Target, phospholipase D from Rhodospirillales (possibly a single domain of it): MILSLSASPAAATEIIGVCFTPGEACTDLIVDQIASARRQVLVQAYSFTSPDIVTALADAKRRGVDVQVILDKSNVCKDRGECEKKGALAAKALKEAGVPVFIDRAHAIAHNKIMVIDQSRVITGSFNFSQAAQDRNAENVLVISDNALAHRYRANWREHGAHSTALSPQQNLANNQGILVNRPGQ

Starting binder, a 91-residue minibinder: MSLSFDERRRRFREAMRRLRRFLRRFGDREMERILREFEGFDGSPDDDDDDFDLVMQKISYAAYRIIKDDDDRAEFKRLFREVRRQYIRLR

Predicted starting complex, target first:
């Protein structure tokens, strides 16, 4: 048998986006990657407040894409008083769109800014998914197409998902209309 | 050559008016309340960036709920981005 030159082509690693703020439209790069998703978007985020990114994820869910989000605990309103915390508003919007949102409380800070798209693309960098990252901060974003890398990132996402808890209706009720709904009775 | 502050402020206010006018066509009570908060931003140096981001979040999420037509969604996105662009140029 001749040594096959037609070994199944491994997907080549490709850097498909590099973006820096200030000055470049990094939110648009991220939104474009979400809009291209066909099967799955997994999100692991710290500050998560960008309206364009939230609505892009809601749109992907509406198309039938499997969208799941893990957020740091800093995005959750406490049980007392009114809360218009930007992260809680974003989490509420995602839940209303049917997107599962999970809260990671296991760390001092769950500080990732990562998306895994279609088990093939990874978004990473310093860029929190926030308006401040786009408008006021110096950030970098990298978009990498690599199946093995995406598998590793997905495995890490699942590992943190295993100790994360689903956002409850009470924790999800930050709004500008009034007082948070009390937790269920202990 | 950059525009003067007064010209940039005028453009910001104009972008704000266009977005408000567009959104009011849908007759939504929650959106109308949000738009009253939005009117509080006049391009002054005293406008707070975090407060502006908050009201823009509220607008975007409410618009996603009330606007269903694809052409209207595209128009919203264009007007919304223009307001954000003009705001950044003031800061």
């Amino acid at each position: 048998m001749i040594l096959s030159l037609s070994a199944s082509p491994a997907a080549a690693t490709e850097i498909i986006g590099v973006c820096f703020t200030p000055g470049e439209a990094c939110t648009d790069l991220i939104v474009d990657q979400i809009a291209s998703a066909r099967r799955q978007v997994l999100v692991q985020a710290y500050s998560f407040t960008s309206p364009d990114i939230v609505t892009a994820l809601a749109d992907a869910k509406r198309r039938g894409v499997d969208v799941q989000v893990i957020l740091d605990k800093s995005n959750v309103c406490k049980d007392r008083g009114e809360c218009e915390k930007k992260g809680a508003l974003a989490a509420k919007a995602l839940k209303e769109a049917g997107v599962p949102v999970f809260i990671d409380r296991a760390h001092a800070i769950a500080h990732n800014k990562i998306m895994v798209i279609d088990q093939s693309r990874v978004i990473t960098g310093s860029f929190n998914f926030s308006q401040a990252a786009q408008d006021r901060n110096a950030e970098n974003v990298l978009v990498i197409s690599d199946n093995a890398l995406a598998h590793r990132y997905r495995a890490n996402w699942r590992e943190h998902g295993a100790h994360s808890t689903a956002l409850s209706p009470q924790q999800n009720l930050a709004n500008n209309q009034g007082i948070l709904v009390n937790r269920p009775g202990q | 050559m950059s525009l003067s502050f007064d010209e940039r402020r005028r453009r910001f206010r104009e972008a704000m008016r266009r977005l408000r006018r567009f959104l009011r066509r849908f007759g939504d009570r929650e959106m109308e309340r949000i738009l009253r908060e939005f009117e509080g931003f006049d391009g002054s140096p005293d406008d707070d960036d975090d407060d502006f981001d908050l009201v823009m979040q509220k607008i975007s999420y409410a618009a996603y709920r009330i606007i269903k037509d694809d052409d209207d969604r595209a128009e919203f996105k264009r007007l919304f981005r223009e307001v954000r662009r003009q705001y950044i140029r003031l800061r």

The site on the target is mostly helical. It includes a stretch from Thr49 to Arg62, another from Glu84 to Ala93, a third from Gln131 to Arg136, and Asp28. All structures and outcomes here are computed, and no affinity has been measured. Each design is compared with the reference, the best design up to that point. The first reference is the starting binder, which the model cannot place on the target with confidence.

## Design 1: Q57H

Q57H replaces an amide with an imidazole ring in binder helix 3, where Gln57 has no reliable contacts yet. With this mutation, predicted affinity for the target falls. The pose remains uncertain, so contacts cannot explain the drop.

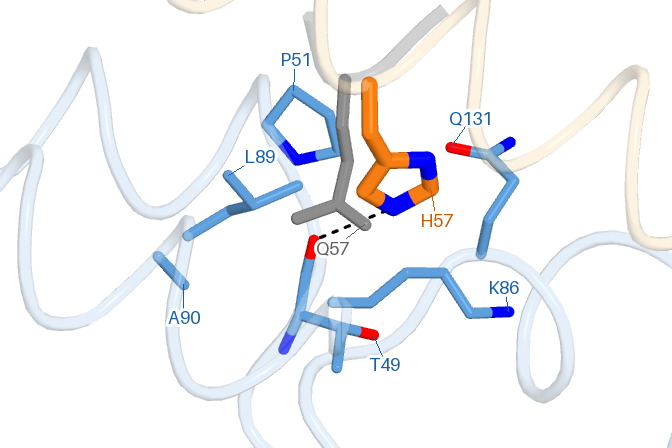
Q57H near target Thr49, Pro51 and Lys86, with the old side chain in gray, the new one in orange and target residues in blue. Only one of the repeated predictions is pictured each time, with dashes for its possible hydrogen bonds; the description keeps to bonds found in a majority of the models.

## Design 2: R33A, Y61A and R65E

R33A shortens an arginine in binder helix 2, while Y61A removes an aromatic ring and R65E reverses a charge in helix 3. None of the old residues has an established partner. The model suggests that the combination leaves affinity lower than before. There is still no dependable pose, and the individual effects cannot be separated.

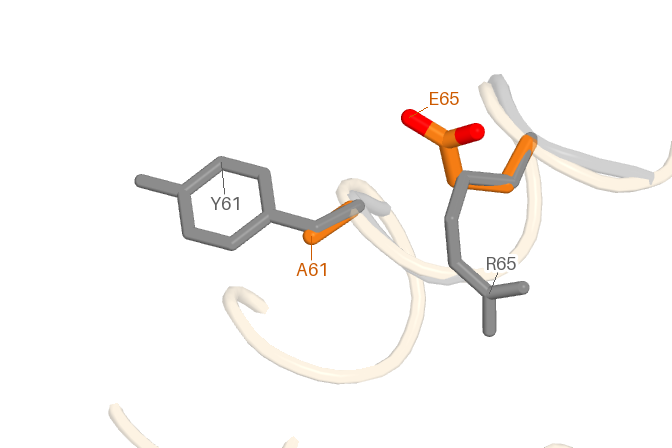
Y61A and R65E, with the old binder laid onto the new pose and no target residue close enough to draw.

## Design 3: K58F

K58F trades a positive charge for an aromatic ring in binder helix 3, where the contacts of Lys58 are still undefined. In a word, the prediction is worse. The binder again fails to settle on the target, leaving the cause open.

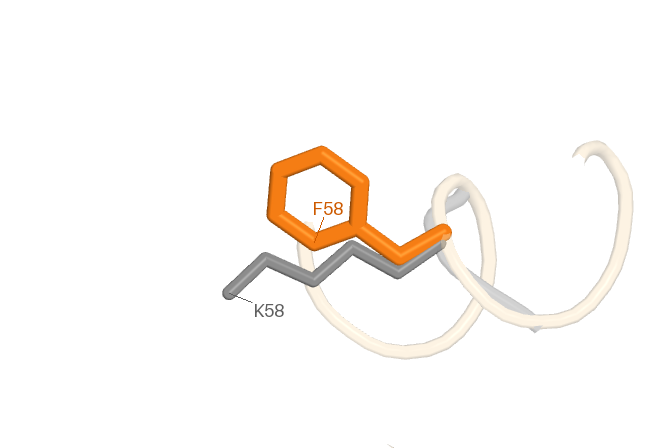
K58F, with the old binder laid onto the new pose and no target residue in range.

## Design 4: E30S, Y64H and D70P

E30S and D70P remove acidic side chains from binder helices 2 and 4, and Y64H puts a smaller ring in helix 3. No contacts can yet be assigned to the old residues. Predicted affinity for the target worsens. Proline can disrupt a helix, but with three mutations and an unresolved pose, none can be singled out.

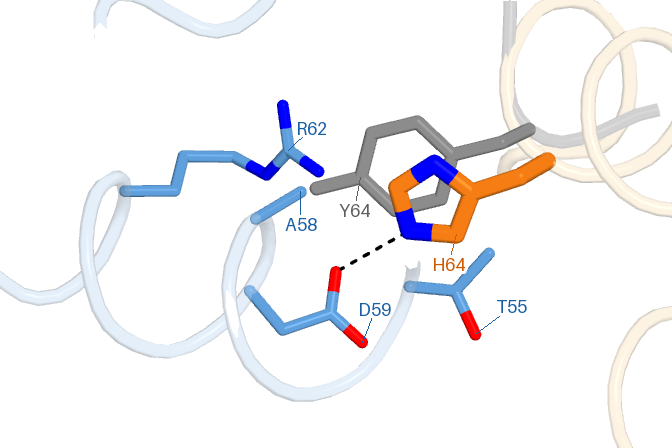
Y64H near target Thr55, Ala58, Asp59 and Arg62.

## Design 5: R20A

R20A removes a long, positive side chain with no known partner from binder helix 1. According to the model, it likely enhances binding, and this design becomes the reference. Ala20 makes no lasting contact with the target, so the benefit is probably indirect. Alanine favors helices and may ease charge crowding in this arginine-rich segment.

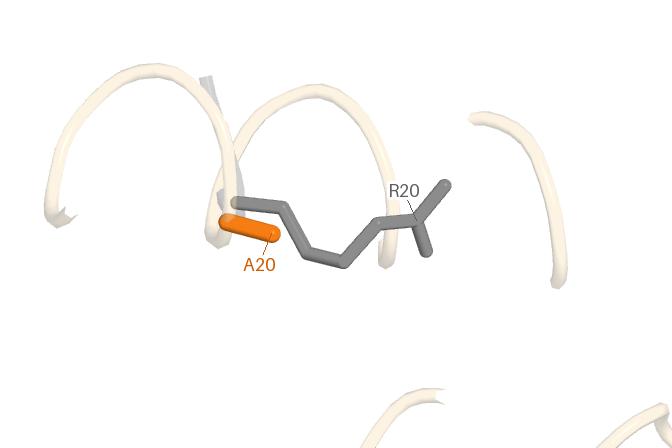
R20A, with no target residue close enough to draw.

## Design 6: D49S

D49S places a small, neutral residue in binder helix 3, where Asp49 rests against target Arg136. Judged against the reference, it improves predicted binding and is carried forward. Ser49 touches the same arginine, so the contacts do not explain the gain. One possibility is reduced repulsion within the binder's run of aspartates.

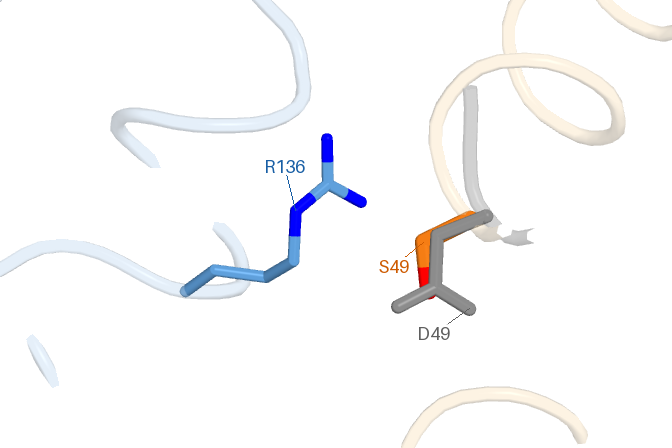
D49S beside target Arg136.

## Design 7: Q57E

Q57E turns an amide into a carboxylate. In the reference, binder Gln57 hydrogen-bonds to the backbone of target Thr49 and Lys86 and lies against both, as well as Pro51. With this mutation, predicted affinity falls sharply. The model can no longer place the binder reliably. Glutamate has a similar shape but cannot donate hydrogen bonds to backbone carbonyls, which probably accounts for the loss.

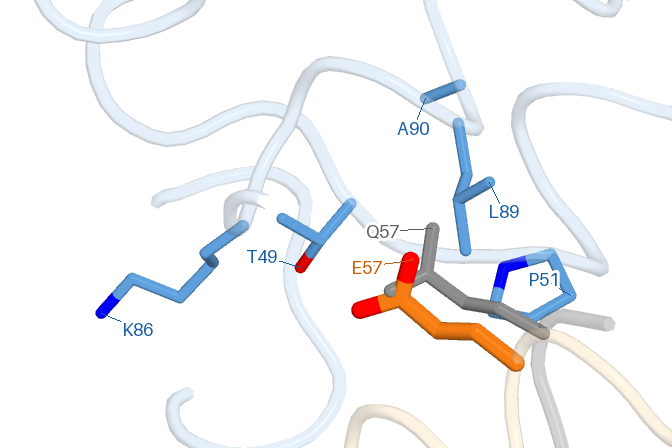
Q57E near target Thr49, Pro51 and Lys86.

## Design 8: K58L

K58L substitutes leucine for binder Lys58, which now forms a salt bridge with target Glu84 and leans on Leu89. The model suggests that affinity ends up far lower than before. The pose becomes uncertain. Lysine seems to suit this spot by offering both a hydrocarbon stem and a charged tip, whereas leucine, like the earlier phenylalanine, cannot pair with the glutamate.

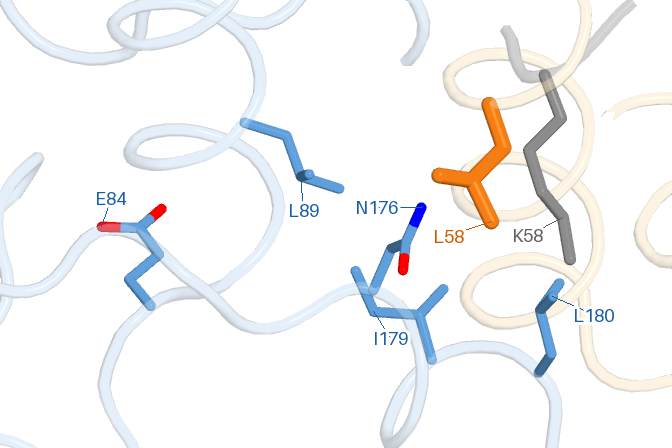
K58L near target Glu84 and Leu89.

## Design 9: R84Q

R84Q alters binder helix 4, where Arg84 forms a salt bridge with target Asp52 and both hydrogen-bonds to and rests on Gln131. The predicted result is better, and this design becomes the reference. Gln84 hydrogen-bonds to both target residues, while binder Gln57 loses touch with target Pro51. The salt bridge appears dispensable, perhaps because a shorter polar side chain fits between these partners more easily.

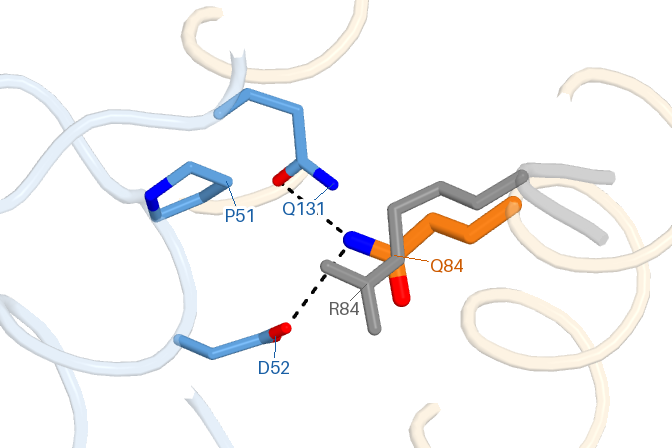
R84Q beside target Pro51, Asp52 and Gln131.

## Design 10: S4T

S4T adds a methyl group in the binder's N-terminal loop, where Ser4 has no persistent target contact. Predicted affinity is essentially maintained, and the reference is unchanged. Thr4 also stays clear of the target, as might be expected of a conservative mutation outside the interface.

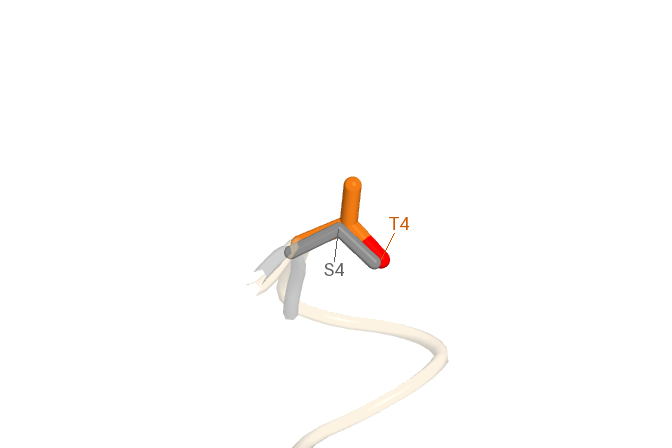
S4T, with no target residue in range.

## Design 11: Q84G

Q84G removes the side chain through which binder Gln84 hydrogen-bonds to target Asp52 and Gln131. By the model's account, it likely diminishes binding a great deal. Gly84 holds no contact, and binder Tyr61 loses a hydrogen bond to the backbone of target Thr49. The missing polar bonds are a plausible cause, and glycine may also loosen helix 4.

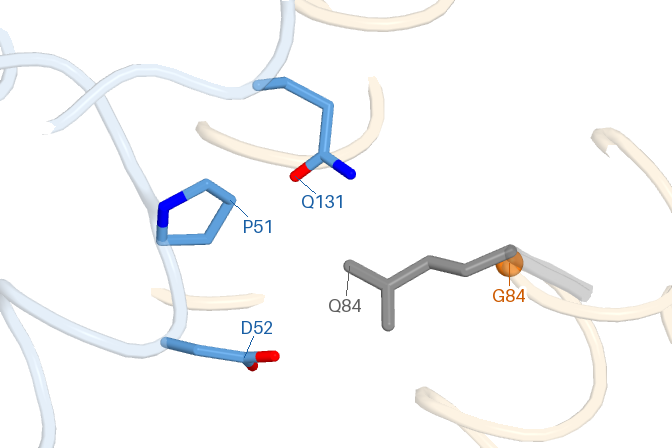
Q84G near target Pro51, Asp52 and Gln131.

## Design 12: Q57L

Q57L puts a nonpolar side chain in place of binder Gln57, which touches target Thr49 and Lys86 and hydrogen-bonds to their backbone. Relative to the reference, predicted binding is much weaker.

Leu57 lies against target Pro51 and Lys86 without those bonds. Binder Asp53 gains a salt bridge with target Lys86 but moves away from Gln131 and Asp135, and binder Asp50 loses its salt bridge with target Arg136. Together with the glutamate and the less informative histidine result, this suggests that the position needs glutamine's particular hydrogen-bonding geometry.

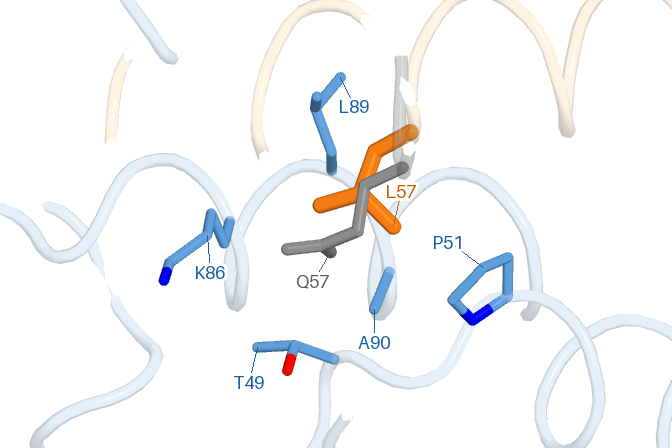
Q57L near target Thr49, Pro51 and Lys86.

## Design 13: F80L

F80L shrinks a hydrophobic side chain in binder helix 4, where Phe80 sits against target Pro51. With this mutation, predicted affinity drops steeply. Leu80 keeps no stable target contact. Binder Gln57 now touches Pro51, but binder Tyr64 loses hydrogen bonds to the backbone of target Ala58 and Asp59. Aromatic rings pack well against proline, and this one may also help position the neighboring helix.

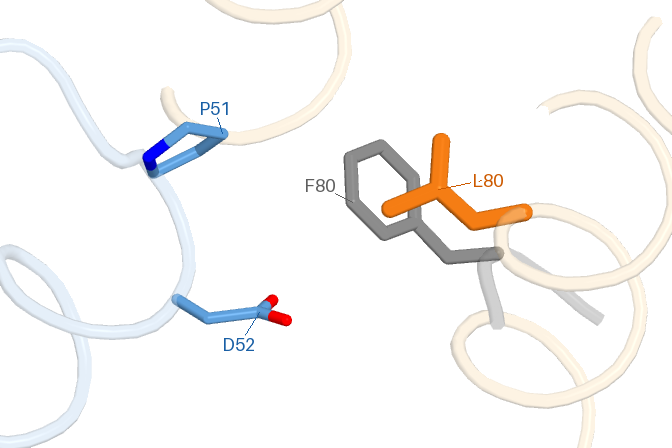
F80L near target Pro51 and Asp52.

## Design 14: E39A, R81K and I88V

E39A removes a charge from binder helix 2, at a position without regular target contact. In helix 4, R81K replaces an arginine paired with target Asp28, and I88V trims an isoleucine resting on target Asp135. The model suggests that the set leaves affinity higher than before, and all three mutations are carried forward.

Lys81 keeps the salt bridge, Val88 still touches Asp135, and Ala39 remains off the interface. Binder Lys58 adds packing against target Glu84, although binder Glu37 also approaches that like charge. A small adjustment in fit may explain the gain, which cannot be credited to any one mutation.

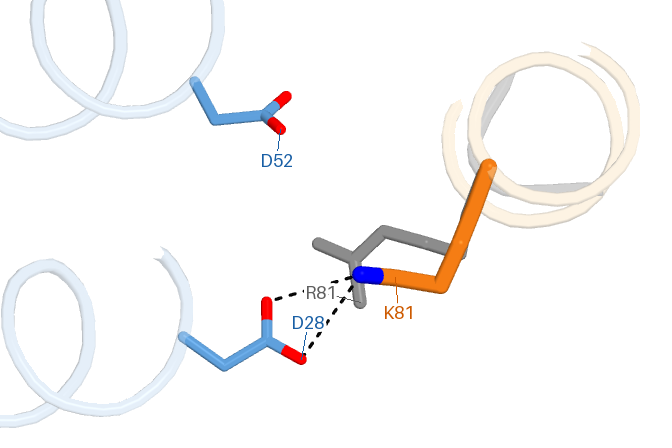
R81K near target Asp28 and Asp52.

## Design 15: Y87W

Y87W enlarges an aromatic residue in binder helix 4, where Tyr87 has no consistent target contact. The predicted effect is about neutral, so the reference stays. Trp87 only grazes target Asp135, probably too lightly to matter.

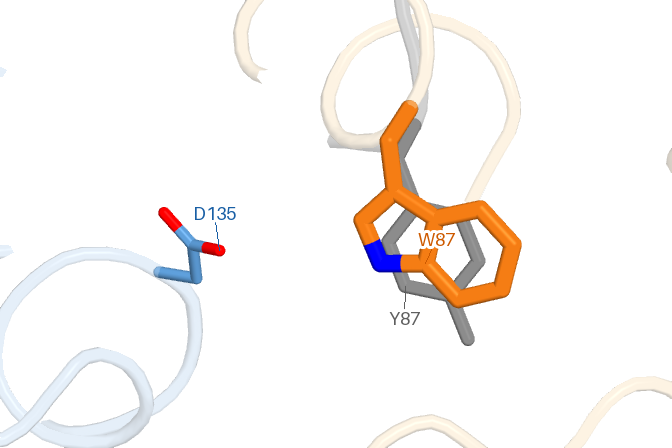
Y87W near target Asp135.

## Design 16: Q84L

Q84L introduces a nonpolar side chain of similar size to binder Gln84, the hydrogen-bond partner of target Asp52 and Gln131. Predicted affinity worsens greatly. Leu84 rests on Gln131 but bonds to neither residue, and binder Lys58 loses its packing against target Glu84. Since glutamine and arginine both form hydrogen bonds here, while glycine and leucine cannot, polarity appears to matter more than filling space.

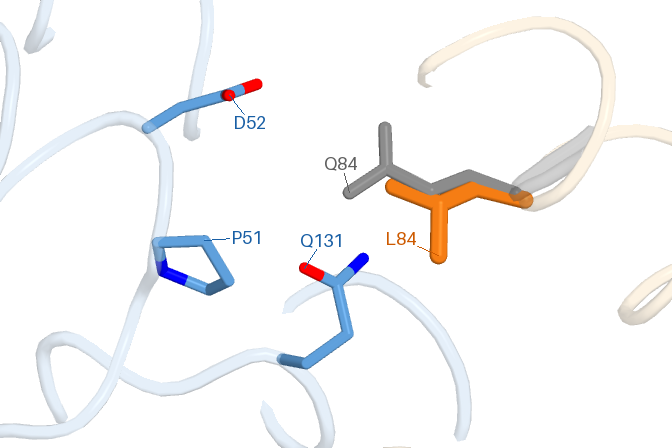
Q84L beside target Pro51, Asp52 and Gln131.

## Design 17: D47Q

D47Q neutralizes a residue in the loop before binder helix 3, where Asp47 makes no sustained target contact. From the model's results, it likely has little or no effect on binding, and it is not retained. Gln47 does not engage the target either, which may explain the tolerance.

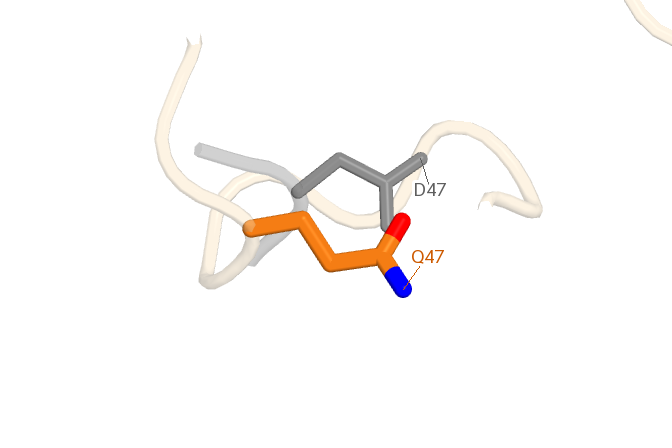
D47Q, with no target residue close enough to draw.

## Final design and target preferences

The best overall is design 14, which carries R20A, E39A, D49S, R81K, R84Q and I88V. It has a confidently modelled interface, and its predicted binding is far better than that of the starting binder.

Final sequence: MSLSFDERRRRFREAMRRLARFLRRFGDREMERILREFAGFDGSPDDDSDDFDLVMQKISYAAYRIIKDDDDRAEFKRLFKEVQRQYVRLR

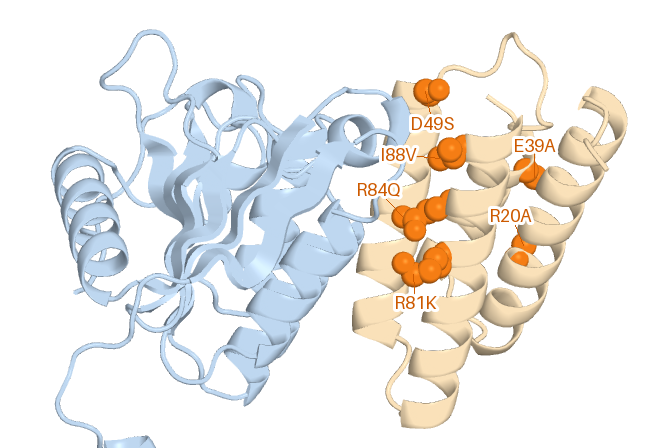
The final complex, with the target in pale blue, the binder in pale orange and side chains that differ from the start as orange spheres.

Binder helices 3 and 4 carry the interface. The predictions favor glutamine at binder position 57 to bond with the backbone of target Thr49 and Lys86, and lysine at 58 to pair with target Glu84 and cover Leu89. They also favor phenylalanine at 80 against target Pro51, and glutamine at 84 to link target Asp52 and Gln131.

Other contacts are present in the model but were not tested individually. Binder Tyr61 covers a hydrophobic patch of target Pro51, Val54, Leu89, Ala90 and Ala93, while binder Tyr64 lies along target Thr55, Ala58, Asp59 and Arg62. Binder Asp50 pairs with target Lys86 and Arg136, binder Asp53 with target Arg136, and binder Lys81 with target Asp28.

Away from these anchors, the predictions favor alanine at binder position 20 and serine at 49, and are indifferent to the mutations tried at 4, 47 and 87. They argue against leucine at 57, 58, 80 or 84, an acid at 57, and glycine at 84. Above all, they favor keeping polar side chains that meet specific target partners over exchanging them for hydrophobic bulk.